# Mutating a nanobody against UPF0235 protein J7497_12175

The target was the bacterial UPF0235 protein J7497_12175: MAHENIRGNILNVRVTPRASSNRIQVIEQPDGTQLIRVYVTVPPEDGKANDAVIKLLAKELDIAQSSLTILSGHTSRNKKIRML

The starting nanobody, numbered sequentially along its chain, was: EVQLVESGGGLVQPGGSLRLSCAASGRISIIGALGWYRQAPGKGRELVAGINVAIGSTGYADSVKGRFTISRDNAKNTLYLQMNSLRPEDTAVYYCAFALRGGISGNAGDYAYWGQGTLVTVSS

Folding the sequences together gives this model.
Amino acid sequence: MAHENIRGNILNVRVTPRASSNRIQVIEQPDGTQLIRVYVTVPPEDGKANDAVIKLLAKELDIAQSSLTILSGHTSRNKKIRML
Amino acid sequence: EVQLVESGGGLVQPGGSLRLSCAASGRISIIGALGWYRQAPGKGRELVAGINVAIGSTGYADSVKGRFTISRDNAKNTLYLQMNSLRPEDTAVYYCAFALRGGISGNAGDYAYWGQGTLVTVSS
């Protein structure tokens, strides 16, 4: 049974690479959903930014990095990330 | 901009039960922790129980394990503390608190938002 619609298991993330600092900002959107703005100092090259995003999110959520999976947007600043 | 309001405190005999509620106004950030703290007369605030908002994991102070249960109703934006087998040493003002990081912390300074508290008195 698929339950994706009943939980905050999917994070909507927007990444800003080459930022001045590693940081996270949670923004409530007009439709009531939450957008997670993730700023990372690393360049936008594939893999580097994604790794940095996962590390920072896991730290701030206080969960293991292996609990986060990028579902979509691997090469986009707009990503959907699943928490397990 | 989160406001927290506790209710459910009162006078109860040893061995009794109470359920505390904490109503939150505003949206609870998905990156965060909700907790119950208490402050007995002449003492500092101490963590009682907490819950990680994103994953729902819970933590308890050793003094309340097995007697207290934290839970959350996401639809009502409400945090609960079920207190069973109450003892006189549980007498305190109980506070609801919210932190902007997911880790459940015993350091009150990590919590950005606090309610005004609800008094629980356990006495014969």

Every structure and binding outcome here was predicted by computer, and none was measured.

## L100S

Our first design, L100S, was predicted to be harmless, though no improvement. Neither leucine nor serine at this CDR3 position made lasting contact with the target, so the starting nanobody remained the running best.

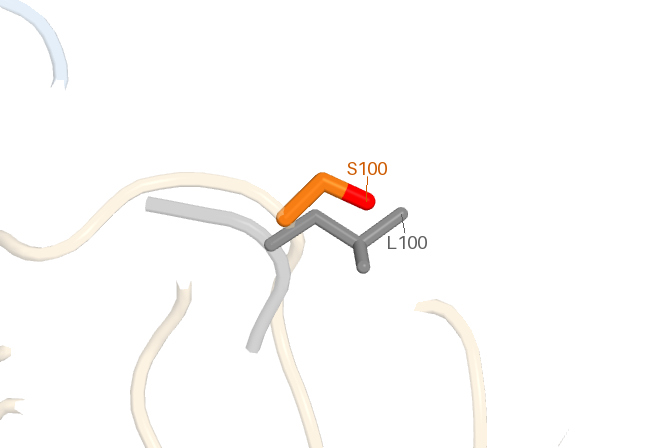
L100S, with the old side chain gray and the new one orange; target residues, blue in these close-ups, are too distant to appear. Only one of the repeated predictions is pictured each time, with dashes for its possible hydrogen bonds; some don't hold up in repeat predictions, and the text doesn't count them.

## R27Y and A108P

R27Y with A108P was strongly disfavored by the calculation, and we lost any reliable binding pose. Arg27, in CDR1, had rested against the target's Glu28 and Gln34, forming a salt bridge with Glu28 and a hydrogen bond to the Gly32 backbone. Ala108, in CDR3, had no lasting contact, but proline could have distorted its loop. Either mutation might have been responsible.

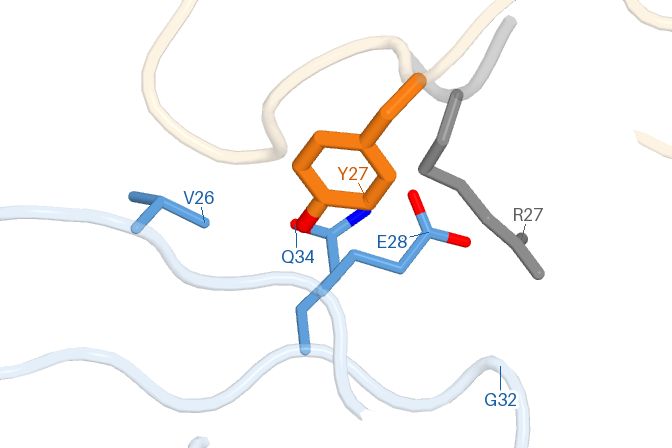
R27Y overlaid on the earlier pose, near target Glu28, Gly32 and Gln34.

## I55M

With I55M, the nanobody was expected to be a weaker binder. Ile55, in CDR2, lay against the target's Ile63, and methionine reached Met83 as well. The extra contact did not pay, perhaps because a long, flexible side chain costs more to hold still.

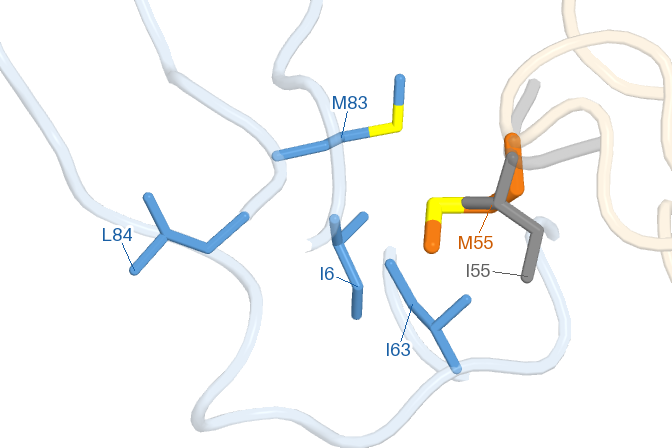
I55M beside target Ile63, Met83 and Leu84.

## S29T and I30L

Together, S29T and I30L were predicted to be very harmful. In CDR1, Ser29 had only grazed the target's Val26 and Gln34. Ile30 had nestled against the strand residues Leu11, Gln34 and Ile36, with a backbone hydrogen bond to Gln34. The design had no dependable pose, and it could not separate the two mutations.

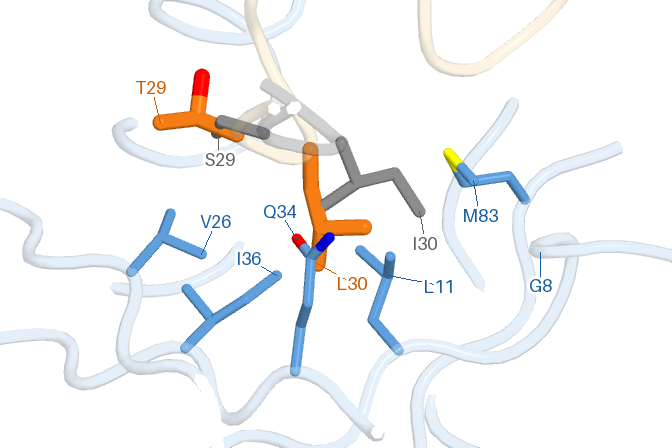
S29T and I30L overlaid on the earlier pose, near target Leu11, Val26, Gln34 and Ile36.

## G102A

The calculation heavily disfavored G102A, leaving the binding position uncertain. Gly102, in CDR3, had made a backbone-to-backbone hydrogen bond with Glu60 in a target helix. That close approach may require glycine's small size or its unusual backbone angles.

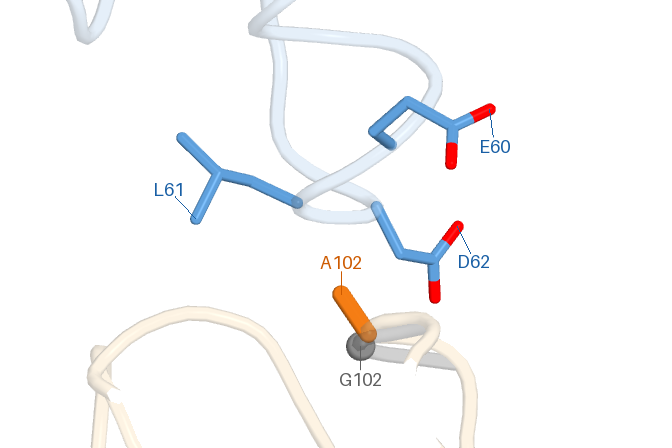
G102A overlaid on the earlier pose, near target Glu60, Leu61 and Asp62.

## I30L

I30L alone was expected to give a much weaker binder, without a trustworthy pose. Leucine is as large and greasy as isoleucine, but branches farther from the backbone. So the fit against the target's Leu11, Gln34 and Ile36 probably depended on shape, and this mutation could by itself account for the result with S29T.

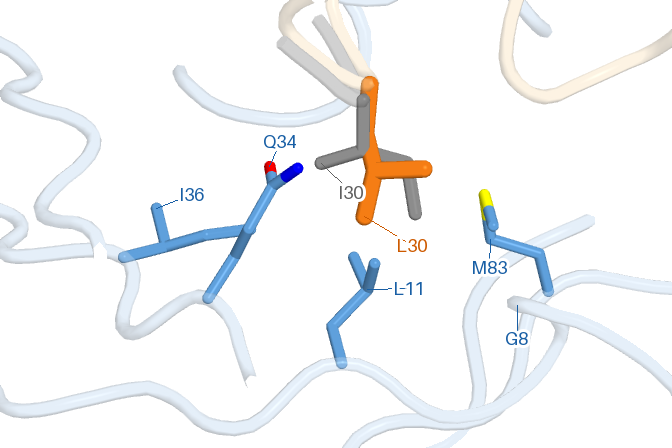
I30L overlaid on the earlier pose, near target Leu11, Gln34 and Ile36.

## I30Y and G102Y

Next came I30Y with G102Y, which the calculation strongly disfavored. No convincing pose emerged. Bulky rings may have disrupted Ile30's fit against the target's strands, Gly102's backbone bond to target Glu60, or both.

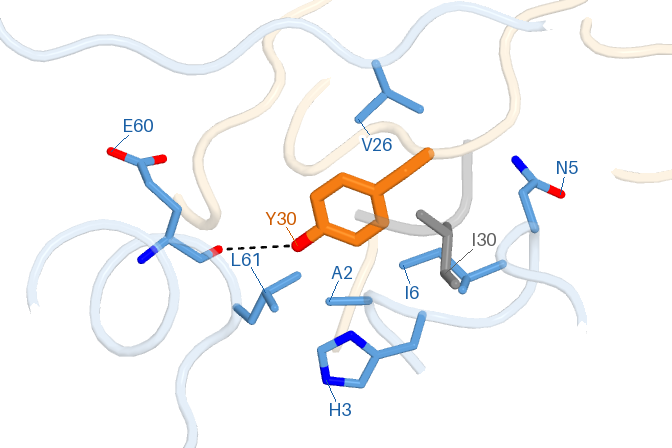
I30Y with nearby target residues, including Ile6, Val26, Glu60 and Leu61.

## R27Y and L100S

R27Y with L100S was favored by the calculation and became the running best. Tyr27 gave up arginine's salt bridge, but still lay against the target's Glu28 and Gln34 and now hydrogen-bonded to Gln34. Binder Ser29 settled against target Val26, while Ser100 just brushed target Glu60.

Tyrosine offers both a flat packing surface and a hydroxyl, which may suit these polar strand residues. L100S alone had been neutral, which pointed toward Tyr27, although R27Y was never tested alone. The result also cast suspicion on A108P in the earlier pair.

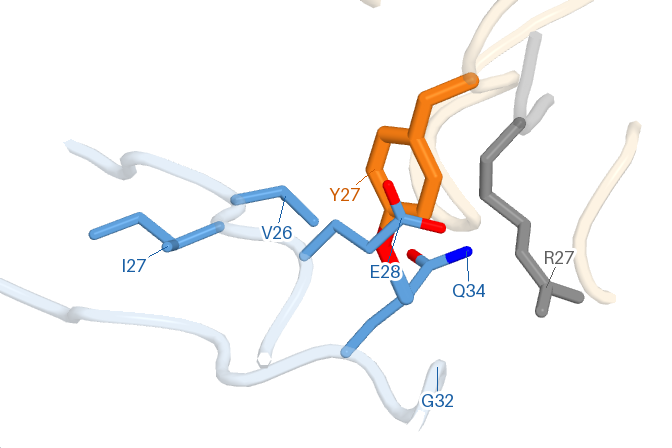
R27Y beside target Val26, Glu28 and Gln34.

## Y27I and G103P

Combining Y27I with G103P was predicted to be very harmful, and no reliable pose remained. Isoleucine lacked the ring and hydroxyl that Tyr27 had presented to the target's Glu28 and Gln34. Gly103 had only skimmed target Asp62, but proline could have constrained the backbone beside Gly102. We could not apportion the loss.

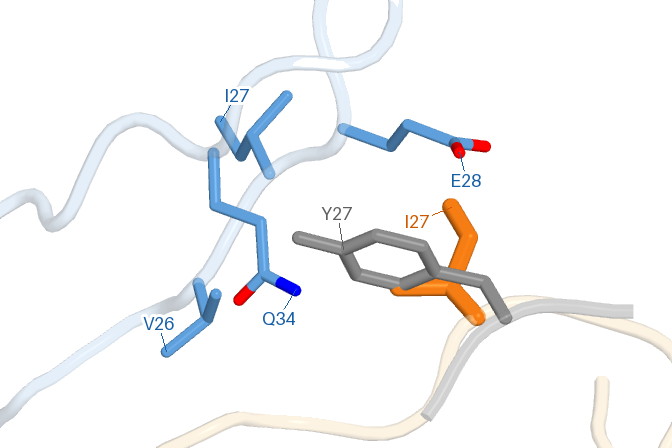
Y27I overlaid on the earlier pose, near target Val26, Glu28 and Gln34.

## I55V

I55V left the predicted binding essentially unchanged, and we kept isoleucine. Valine preserved the contact with target Ile63. Both side chains branch next to the backbone, so that compact shape seemed to matter more than one extra carbon.

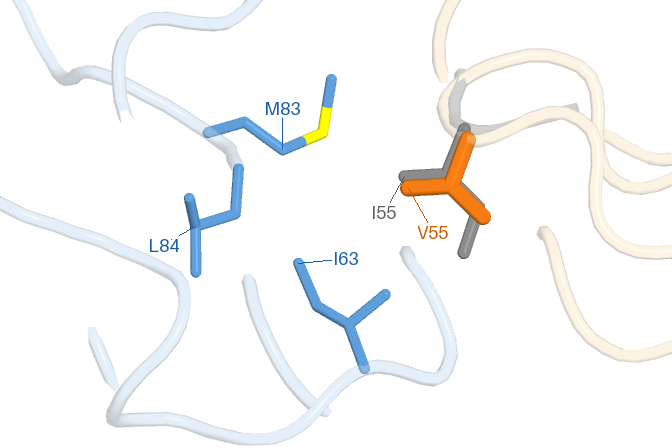
I55V beside target Ile63, Met83 and Leu84.

## Y27W and G103Y

The design carrying Y27W and G103Y was expected to be a far weaker binder. With no dependable pose, we could only speculate: tryptophan may have fitted poorly against the target's Glu28 and Gln34, or Tyr103 may have crowded the loop near target Asp62.

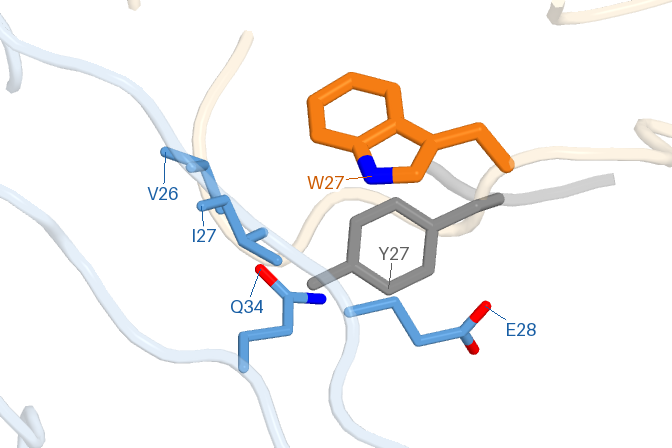
Y27W overlaid on the earlier pose, near target Val26, Glu28 and Gln34.

## Y27D

On its own, Y27D was strongly disfavored by the calculation, and the pose became uncertain. Aspartate removed the ring that had covered the target's Glu28 and Gln34. It also brought a negative charge toward Glu28, which would plausibly repel it.

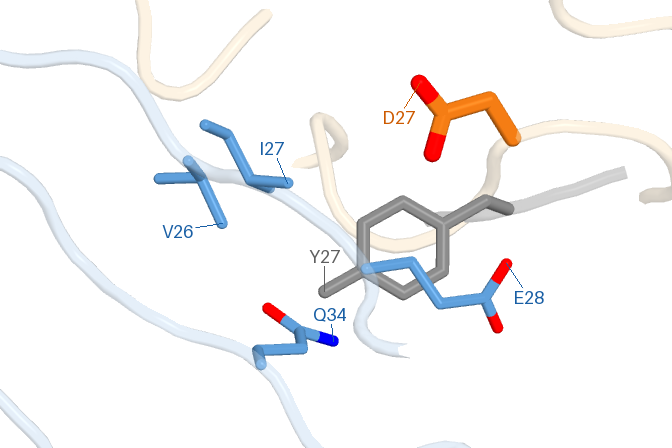
Y27D overlaid on the earlier pose, near target Val26, Glu28 and Gln34.

## G103K

G103K was predicted to be helpful, and it joined R27Y and L100S in the running best. Where glycine had hardly reached the target's Asp62, lysine packed against it. A positive charge should suit that acidic loop residue, although the model showed no salt bridge.

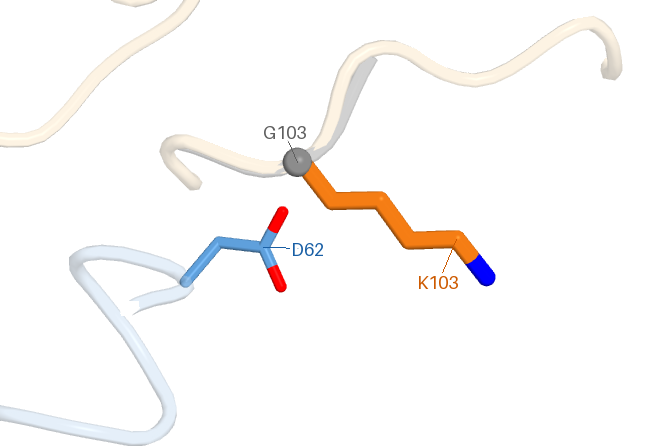
G103K beside target Asp62.

## A54P

A54P was expected to make a much weaker binder, and it yielded no credible pose. Ala54, in CDR2, had rested on the target's strand residue Met83. Proline restricts the backbone and removes its amide hydrogen, so it may have reshaped this loop.

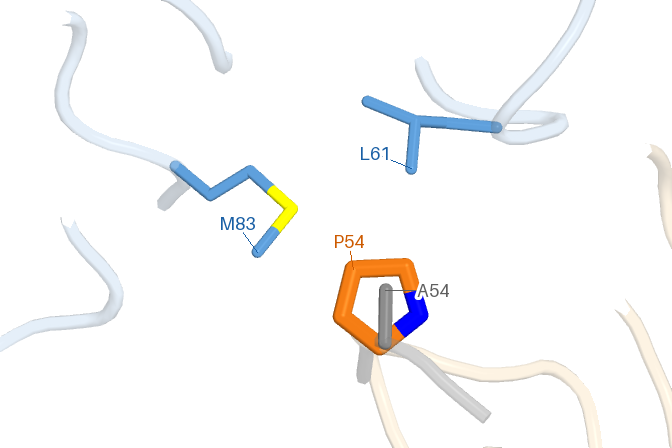
A54P overlaid on the earlier pose, near target Leu61 and Met83.

## I55F

The calculation sharply disfavored I55F. In the running best, Ile55 touched the target's Ile63 and Leu84; with phenylalanine, the nanobody could not be reliably placed. Alongside methionine and valine, this suggested a site for compact, branched side chains.

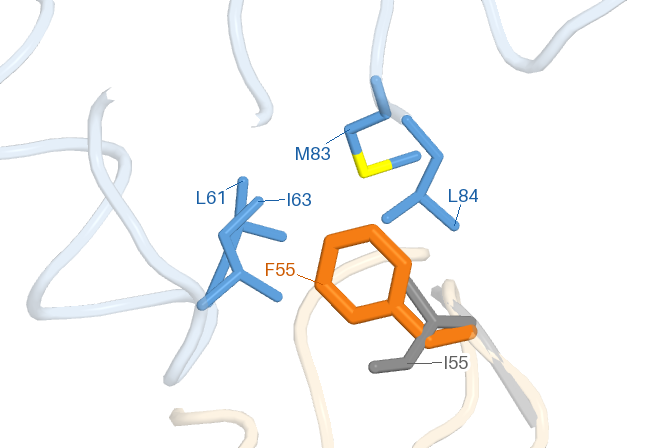
I55F overlaid on the earlier pose, near target Ile63, Met83 and Leu84.

## I30L

In the current running best, I30L was predicted to be very harmful. Here we could see what changed: Leu30 kept the backbone hydrogen bond to target Gln34, but lost isoleucine's packing against Gln34 and Ile36. The backbone bond alone was apparently not enough.

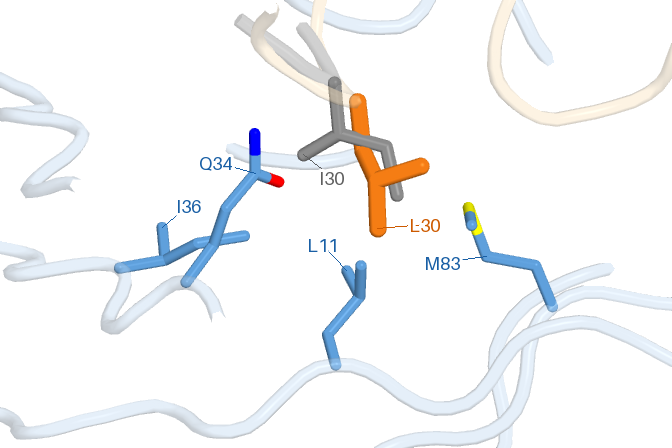
I30L beside target Leu11, Gln34 and Ile36.

## Y27D and I30T

Pairing Y27D with I30T gave a design expected to be a far weaker binder, with no reliable pose. Tyr27 had been lying on the target's Glu28 and Gln34 and hydrogen-bonding to the Val26 backbone. Threonine kept Ile30's branching but offered less nonpolar surface to target Ile36. Since Y27D alone had been strongly disfavored, threonine's own effect stayed unknown.

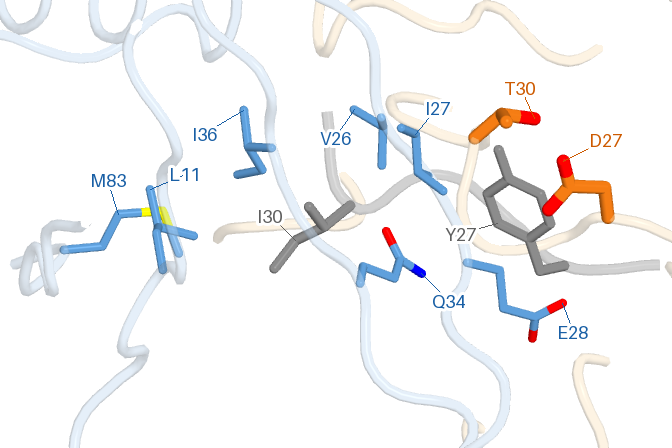
Y27D and I30T overlaid on the earlier pose, near target Val26, Glu28, Gln34 and Ile36.

## I31V and R101W

I31V with R101W was heavily disfavored by the calculation. Ile31, in CDR1, had bridged the target's strand residues Ile24, Val26 and Ile36 and its helix residues Glu60 and Leu61. Arg101, in CDR3, had formed a salt bridge with Glu60, despite the like charge of target Lys59 nearby. Shrinking the first or removing the second's charge could explain why no dependable pose remained.

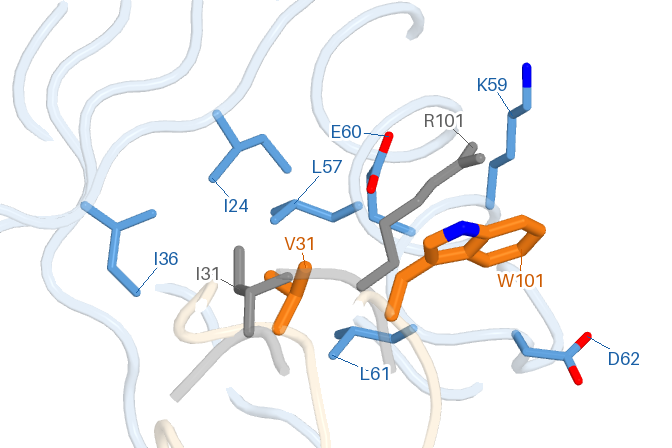
I31V and R101W near target Ile24, Ile36, Lys59, Glu60 and Leu61.

## What the predictions favor

The best design overall carried R27Y, L100S and G103K. It was expected to be a much stronger binder than the starting nanobody, though its modelled interface was only moderately confident.

Its sequence was: EVQLVESGGGLVQPGGSLRLSCAASGYISIIGALGWYRQAPGKGRELVAGINVAIGSTGYADSVKGRFTISRDNAKNTLYLQMNSLRPEDTAVYYCAFASRGKISGNAGDYAYWGQGTLVTVSS

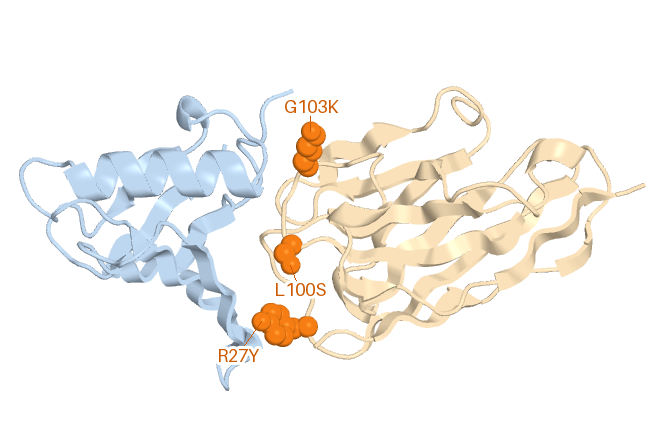
The final complex, with the target pale blue, the binder pale orange and the mutated side chains as orange spheres.

Along the target's strands, the predictions favored a CDR1 with backbone hydrogen bonds from Ile28 and Ile30 to target Gln34. Position 30 needed isoleucine's shape, and Ile31 made broad, largely hydrophobic contact between strands and helix. At position 27, tyrosine, introduced together with Ser100, suited the target's Glu28 and Gln34.

In CDR2, Asn52 hydrogen-bonded to the target's Leu61 backbone, and the calculations preferred compact nonpolar residues: Ala54 on target Met83, and isoleucine or valine at 55 on target Ile63. In CDR3, the favored arrangement met the target's acidic Glu60 and Asp62 with two positive residues, Arg101 and Lys103, and kept Gly102 between them for a close backbone approach.

The predictions argued against aspartate at binder position 27, leucine at 30, proline at 54, long or aromatic side chains at 55, and even alanine at 102. On this target, matching a side chain's shape appeared to matter as much as matching its chemistry.